How does a binder hold on to a surface where greasy side chains sit right beside charged ones? This site on holo-[acyl-carrier-protein] synthase from Verrucomicrobiae mixes the valine, leucines and methionine of a helix with lysine and glutamate, then runs into a glycine loop that offers mainly backbone. A partner has to cover nonpolar surface without stranding the polar groups around it.

The target sequence: MIFGTGIDIIDVARIGRVHSRWGEKFLNKFLRPDEIKYCQQQADPSPSIAARFAGKEAVSKAFGTGIGEKLNWHDLEIVHHERGRPMVRLHGKAKVLLMELGGKSVHISLSHSDGQAAAMAVLEG

The starting binder, a nanobody of 123 residues: QVQLVETGGGLVQAGGSLRLSCVASGGTSSIQSVGWFRQAPGKERDFVAGINLRSSNTYYQDSVKGRFTISRDNAKNTVYLQMNSLKPEDTAVYYCKAYPPNYRRPILLSGVWGRGTLVTVSS

A model of the two together, with the target as the first chain:
């Protein structure tokens, strides 16, 4: 059963400008260390950074909370399966929130172009 | 009103086992999920494990996965937490919390807490 859905779209260039200005200070606000490593291994990290921002926003919408007291940026981790399929790993408060909502799992899909990154999330229960 | 009573706490040596029980009474048909939480001295209450009574989905924090098992007996309105391979860091007051169905209210903070049962794991 689908308990919630979320979608988010973000401008890659905007992410790139903020990253250029603030560096790892910006990344540390919403990415976990392994996510930062992944993004920095890309020739152009901006699309991967933007996709993860959009991904975490989409997941927060699928939970119905947004990012805040019940769900923080670092409670979510975007990881890639062996075939490159993106998945979300839940930590800390996100595990509690999943149980409180009676959810089973969260699914994501990520996409980006030169200009935009998009993400969708489905809360399954 | 739903009421919850935890039992089964006590003193156990490291490596030992305990089984906690959370017995529900009053209005139990309105319970969707039961969670176990623990609070060590000077710490916040931390999630341990949970079960959805309708779907049988289970949830575990990483620190207890593989050592703790949550289960239920619907006939007795009881949820169990089997705790194996106990460590001194598992020492805490353990609480159960009951949650009503939450399908139309995705954030429902209200729930019913038990009074807690002390688990002490000696080294």

All structures and outcomes here are computed, and none is measured in an assay. Numbering is sequential along each chain and follows no antibody scheme.

At the start, the binder's framework rests F47 on target V96 and M99, while its Y60 backbone and D62 side chain engage target K95. The binding loops CDR2 and CDR3 supply the other main contacts. Each trial is compared with the parent sequence, the best design up to that point.

Q: Should I prioritize G50->Y/Y59->M/Y99->R when choosing which binders to make?

A: No particular reason; predicted binding is about the same, and the parent sequence stays. The binder adopts a different pose. In its CDR2, G50 only grazes target M99, whereas Y50 covers target V96, M99 and E100 and hydrogen-bonds to that glutamate. Binder M59 still meets the helix but lacks the tyrosine's hydrogen bond to the target G103 backbone. In CDR3, R99 forms a salt bridge with target E100 and leaves M99. Gains and losses may cancel.

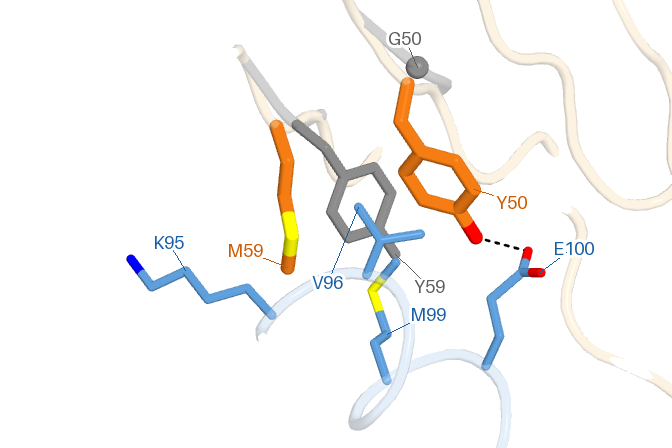
Y59->M and G50->Y near target K95, V96, M99 and E100, with the old binder laid onto the new pose, old side chains gray, new ones orange and target residues blue. These views use one predicted model apiece and draw its polar contacts as dashes; the text follows the consensus of the predictions, so the two can differ.

Q: Can you tell me whether G50->M/Y99->R damages the interface?

A: Yes, predicted binding suffers. The variant cannot be placed reliably, so its contacts are unknown. Losing binder Y99, which lies against target M99 and hydrogen-bonds to E100, could matter, as could the added bulk at binder position 50.

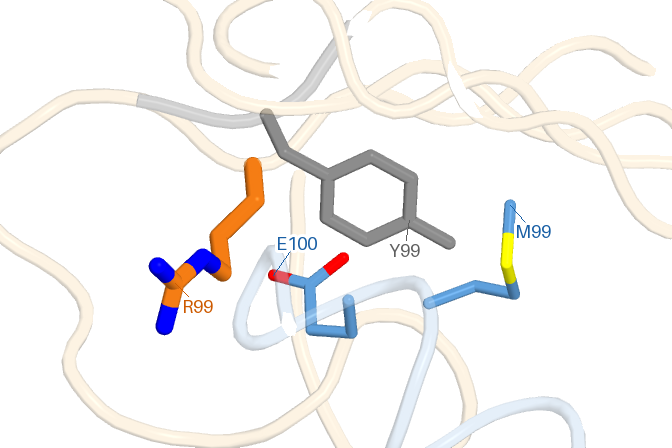
Y99->R beside target M99 and E100.

Q: Would N57->S hurt the binder's grip on the target?

A: No, binding is expected to hold steady. In CDR2, N57 only brushes target G102, G103 and K104, and serine brushes K104 alone. Shortening this polar side chain apparently gives up little, and the parent sequence stands.

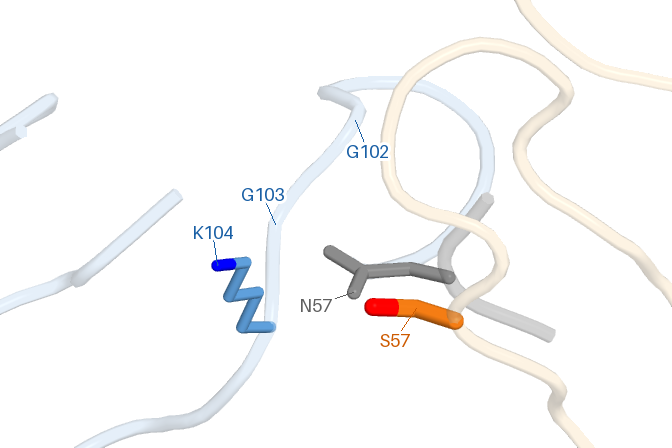
N57->S beside target G102, G103 and K104.

Q: Is S33->R/G35->D/P106->I harmful or helpful to the complex?

A: Harmful, by prediction. Binder S33 and G35 in CDR1 lie at the edge of target M99, and P106 in CDR3 skims target F63 and L101. No dependable pose emerges for the variant. Larger, charged residues may be unwelcome beside a nonpolar methionine, and removing proline may loosen CDR3, but these effects cannot be separated.

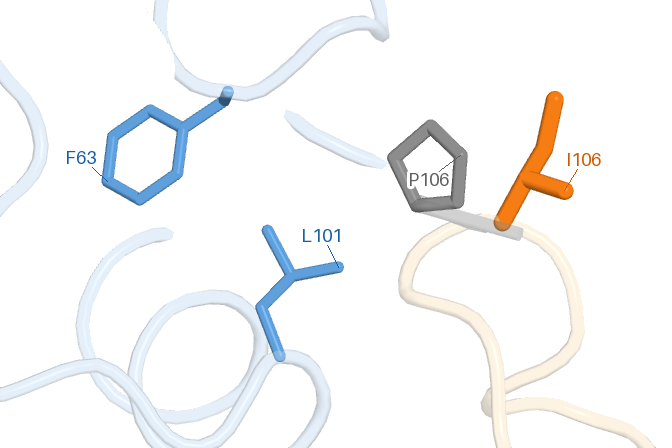
P106->I near target F63 and L101, with the variant laid onto the earlier pose.

Q: Real talk, is Y59->T/N102->F bad news for binding?

A: Yes, modelled binding suffers. Binder Y59 lies across target L98 and M99 and hydrogen-bonds to the G103 backbone, while N102 in CDR3 bonds to the target E100 backbone. Threonine is probably too short to replace the tyrosine, and phenylalanine has no polar group to replace the amide. The variant's placement is too uncertain to confirm either idea.

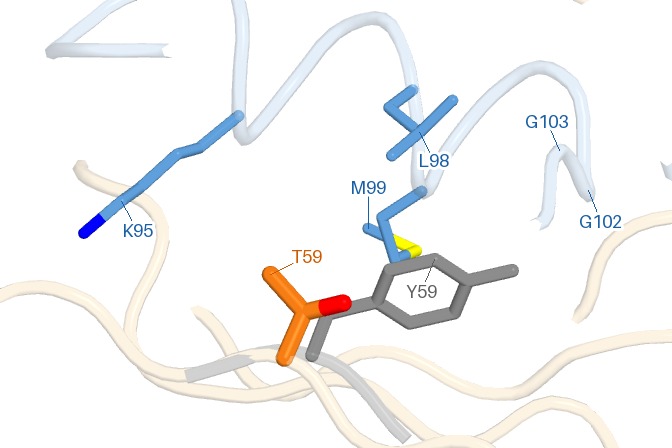
Y59->T with target K95, L98, M99, G102 and G103.

Q: Should I prioritize N57->I?

A: Yes; predicted binding rises, and this becomes the parent sequence. Where asparagine scarcely reaches the target, binder I57 packs against target K104. A lysine's charge sits at the end of a hydrocarbon stem, which plausibly suits isoleucine better than asparagine or serine. The gain comes even though binder Y99 loses its hydrogen bond to target E100.

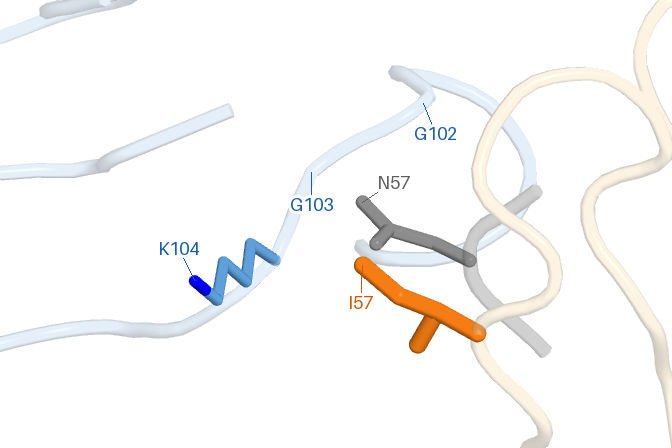
N57->I beside target G102, G103 and K104.

Q: Could you tell me whether S110->T damages the interface?

A: No, predicted binding holds. Neither serine nor threonine makes lasting contact with the target from this CDR3 position, so the extra methyl group seems to matter little. The parent sequence keeps serine.

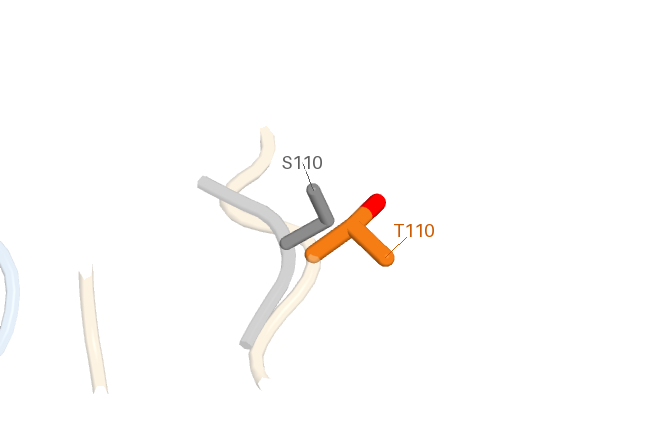
S110->T, with no target residue close enough to draw.

Q: Would the Q32->N/Y99->R variant hurt the binder's grip?

A: Yes, it is predicted to weaken binding greatly. In the parent sequence, Q32 of CDR1 skims the target from M99 to G102, and binder Y99 rests on target M99 and E100. The variant has no trustworthy pose. Trading an aromatic ring for a flexible, charged chain may cost packing, though this trial cannot assign blame to either change.

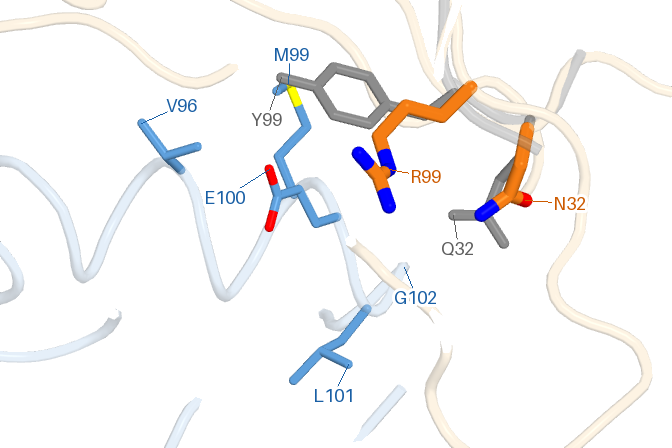
Y99->R and Q32->N laid onto the earlier pose, near target V96 and M99 through G102.

Q: Is L109->E harmful or helpful to the complex?

A: Harmful, in the computed ranking. In the current parent sequence, L109 of CDR3 leans on target E100. Glutamate would replace that packing with one negative charge near another. Repulsion is a reasonable inference, although the variant yields no reliable structure in which to see it.

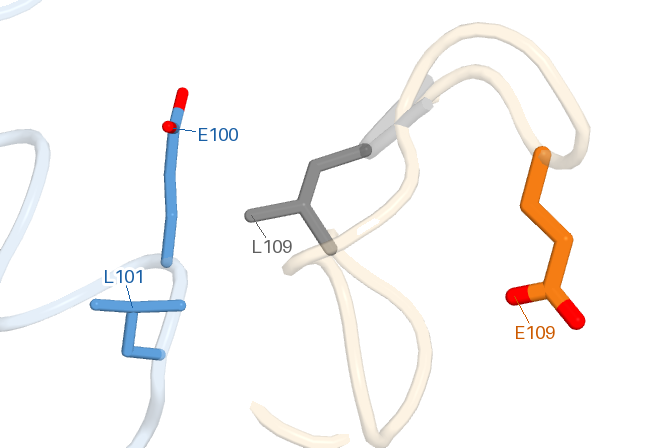
L109->E laid onto the earlier pose, near target E100 and L101.

Q: Frankly, is Q32->S/N102->T bad news for binding?

A: Yes, predicted binding falls sharply. Binder N102 now packs against target F3 and L101 and hydrogen-bonds to the L101 backbone, while binder Q32 makes only glancing contact. Both replacements are shorter and may fail to reach the end of the helix, but where this variant sits is unresolved.

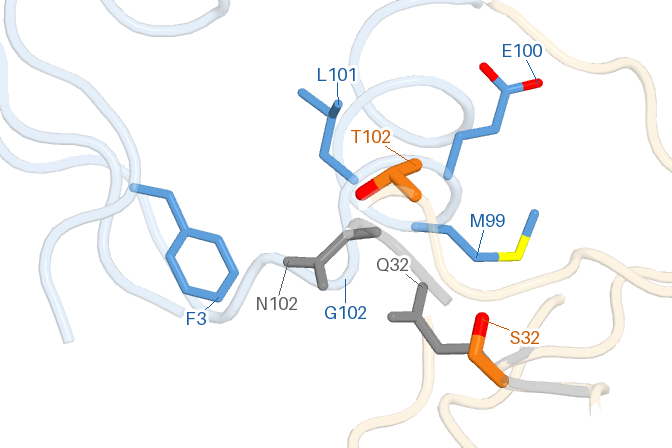
N102->T and Q32->S laid onto the earlier pose, near target F3 and M99 through G102.

Q: Should Y99->S/R105->V be a priority for making?

A: No particular reason; computed binding is essentially unchanged, so neither change is kept. Binder S99 gives up the tyrosine's contact with target M99 but hydrogen-bonds to E100. Also in CDR3, V105 loses the arginine's packing against target L101. The pose shifts, and binder N52 gains a hydrogen bond to the target M99 backbone and contact with G102, while binder N102 settles against target E100. These additions may offset the losses.

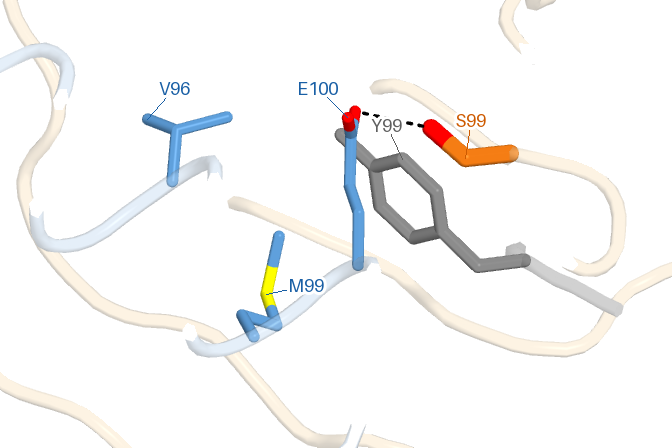
Y99->S beside target V96, M99 and E100.

Q: Would you be able to tell me whether Q32->N/Y103->P/G111->D damages the interface?

A: No, predicted binding benefits greatly, and all three changes enter the parent sequence. Binder N32 hydrogen-bonds to the target E100 backbone, which glutamine only approached. In CDR3, Y103 has no stable contact, but P103 nestles against target E100 and L101, and its backbone accepts a hydrogen bond from target K70. Proline's rigid ring may hold the loop in a suitable shape. Binder D111, like the glycine before it, has no steady partner.

The pose shifts as well. Binder N52 gains the target M99 backbone and G102, and binder Y99 reaches target V96. Meanwhile binder F47 leaves target M99, and binder D62 loses its salt bridge to target K95. No single change can claim the improvement.

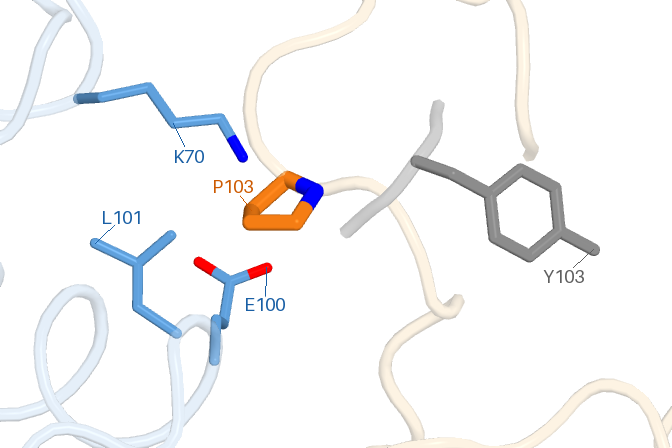
Y103->P near target K70, E100 and L101, with the old binder laid onto the new pose.

Q: Would G35->Y/Y99->W/P103->A hurt the binder's grip?

A: Yes, binding is expected to be much weaker, and no convincing pose is found. Binder G35 sits just off target M99, and binder Y99 already covers target V96, M99 and E100, so larger rings might crowd this patch. Alanine also removes the proline ring that meets target E100 and L101. Any of these could contribute.

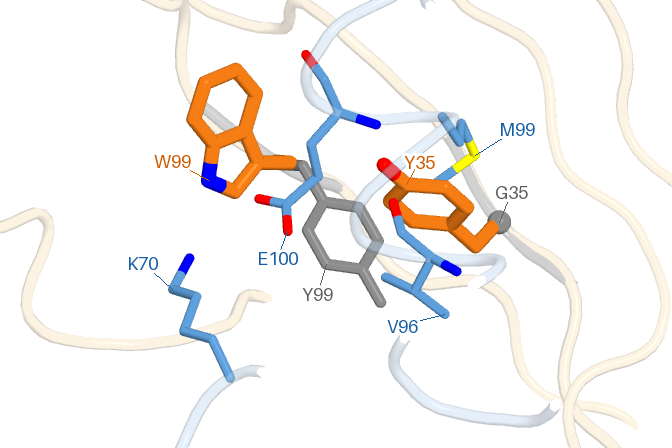
Y99->W and G35->Y laid onto the earlier pose, near target K70, V96, M99 and E100.

Q: Is G35->Y/Y59->R harmful or helpful to the complex?

A: Very harmful, according to the prediction. Arginine removes the binder ring that lies on target L98 and M99 and brings positive charge toward a region flanked by lysines. Tyrosine at binder position 35 may again be too large. With no reliable placement for the variant, both explanations remain tentative.

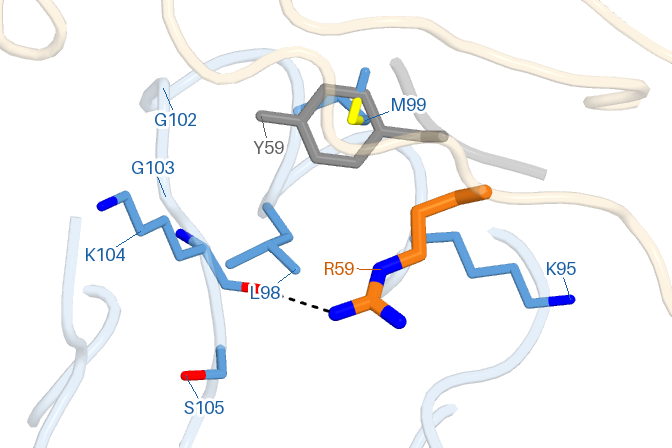
Y59->R with target K95, L98, M99 and G102 through S105.

Q: Real talk, is S33->A/S55->N bad news for binding?

A: No, good news: predicted binding rises, and both changes join the parent sequence. Binder A33 packs against target M99 as serine does, but without a hydroxyl beside the nonpolar side chain. In CDR2, S55 hardly reaches target G102, whereas the longer N55 hydrogen-bonds to its backbone. Binder F47 also regains target M99. Either change, or both, may be responsible.

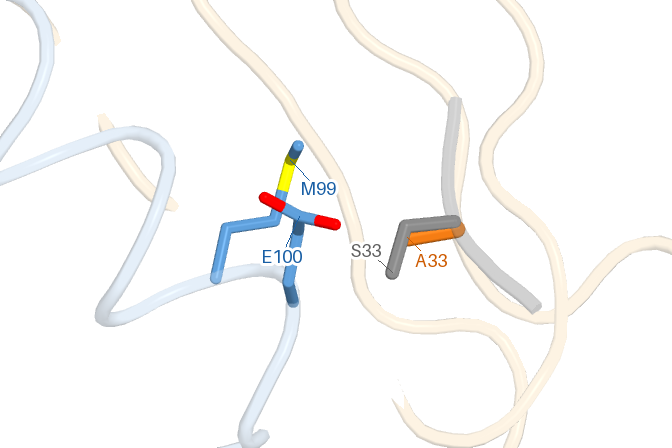
S33->A beside target M99 and E100.

Q: Should I prioritize Y99->R on its own?

A: No, deprioritize it; predicted binding falls. Binder R99 forms a salt bridge with target E100, as does binder K97. Yet the arginine abandons the tyrosine's packing on target V96 and M99 and comes close to the positive target K70. Binder P103 also loses its hydrogen bond to that lysine and its contact with target E100. The new charge pairing apparently cannot repay these costs.

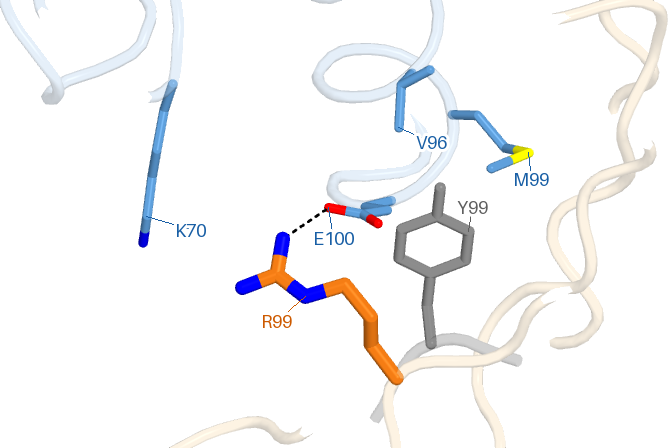
Y99->R with target K70, V96, M99 and E100.

Q: Can you tell me whether I57->V/Y59->F/Y99->S damages the interface?

A: Yes, modelled binding suffers badly. Binder V57 still meets target K104. Binder F59 keeps its packing on target L98 and M99 but has no hydroxyl to bond to the G103 backbone. Binder S99 hydrogen-bonds to target E100 while leaving V96 and M99. Elsewhere, binder K97 pairs with target E100, binder D111 brings a like charge near that glutamate, and binder N52 slips off target G102. Since serine at binder position 99 is tolerated in an earlier combination, the drop may reflect several losses together or the different parent sequence.

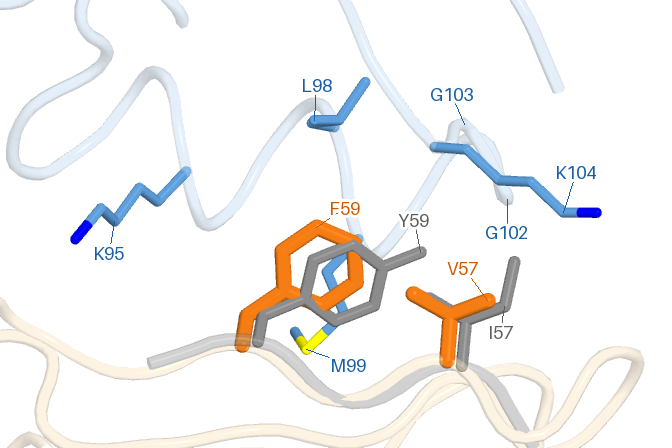
Y59->F and I57->V with target K95, L98, M99 and G102 through K104.

The best design overall carries Q32->N/S33->A/S55->N/N57->I/Y103->P/G111->D. It is predicted to bind far better than the start, and its interface is modelled with confidence.

Its sequence: QVQLVETGGGLVQAGGSLRLSCVASGGTSSINAVGWFRQAPGKERDFVAGINLRNSITYYQDSVKGRFTISRDNAKNTVYLQMNSLKPEDTAVYYCKAYPPNPRRPILLSDVWGRGTLVTVSS

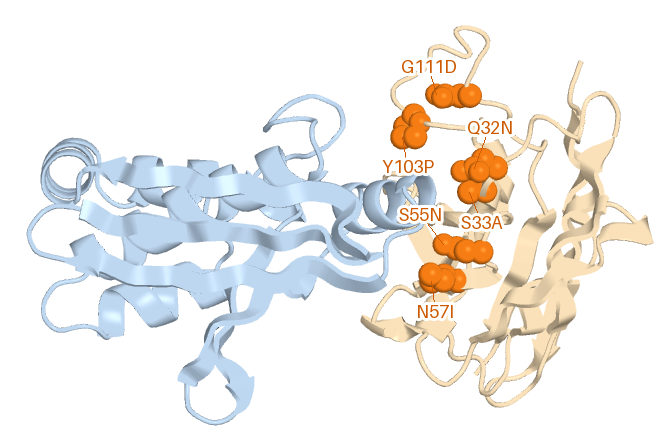
The whole final complex, with the target pale blue, the binder pale orange and side chains that differ from the start as orange spheres.

For this target, the predictions favor aromatic cover over the nonpolar face of the helix. Binder F37, F47, Y59 and Y99 share target V96, L98 and M99, with small A33 alongside. At the edges, they favor a nonpolar side chain at binder position 57, with isoleucine against target K104, and the combination that sets binder P103 against target E100 and L101.

Around that core, the favored design bonds to exposed target backbone: binder N32 to target E100, N52 to M99, N55 to G102, Y59 to G103 and R104 to F63. Target lysines find partners too, K95 in binder D62 and the Y60 backbone, and K70 in the binder P103 backbone.

The predictions argue against glutamate at binder position 109 and against exchanging binder Y99 for arginine, even with a salt bridge in return. Less directly, since the evidence comes from combined changes, they favor keeping binder position 35 small and retaining Y59 and N102.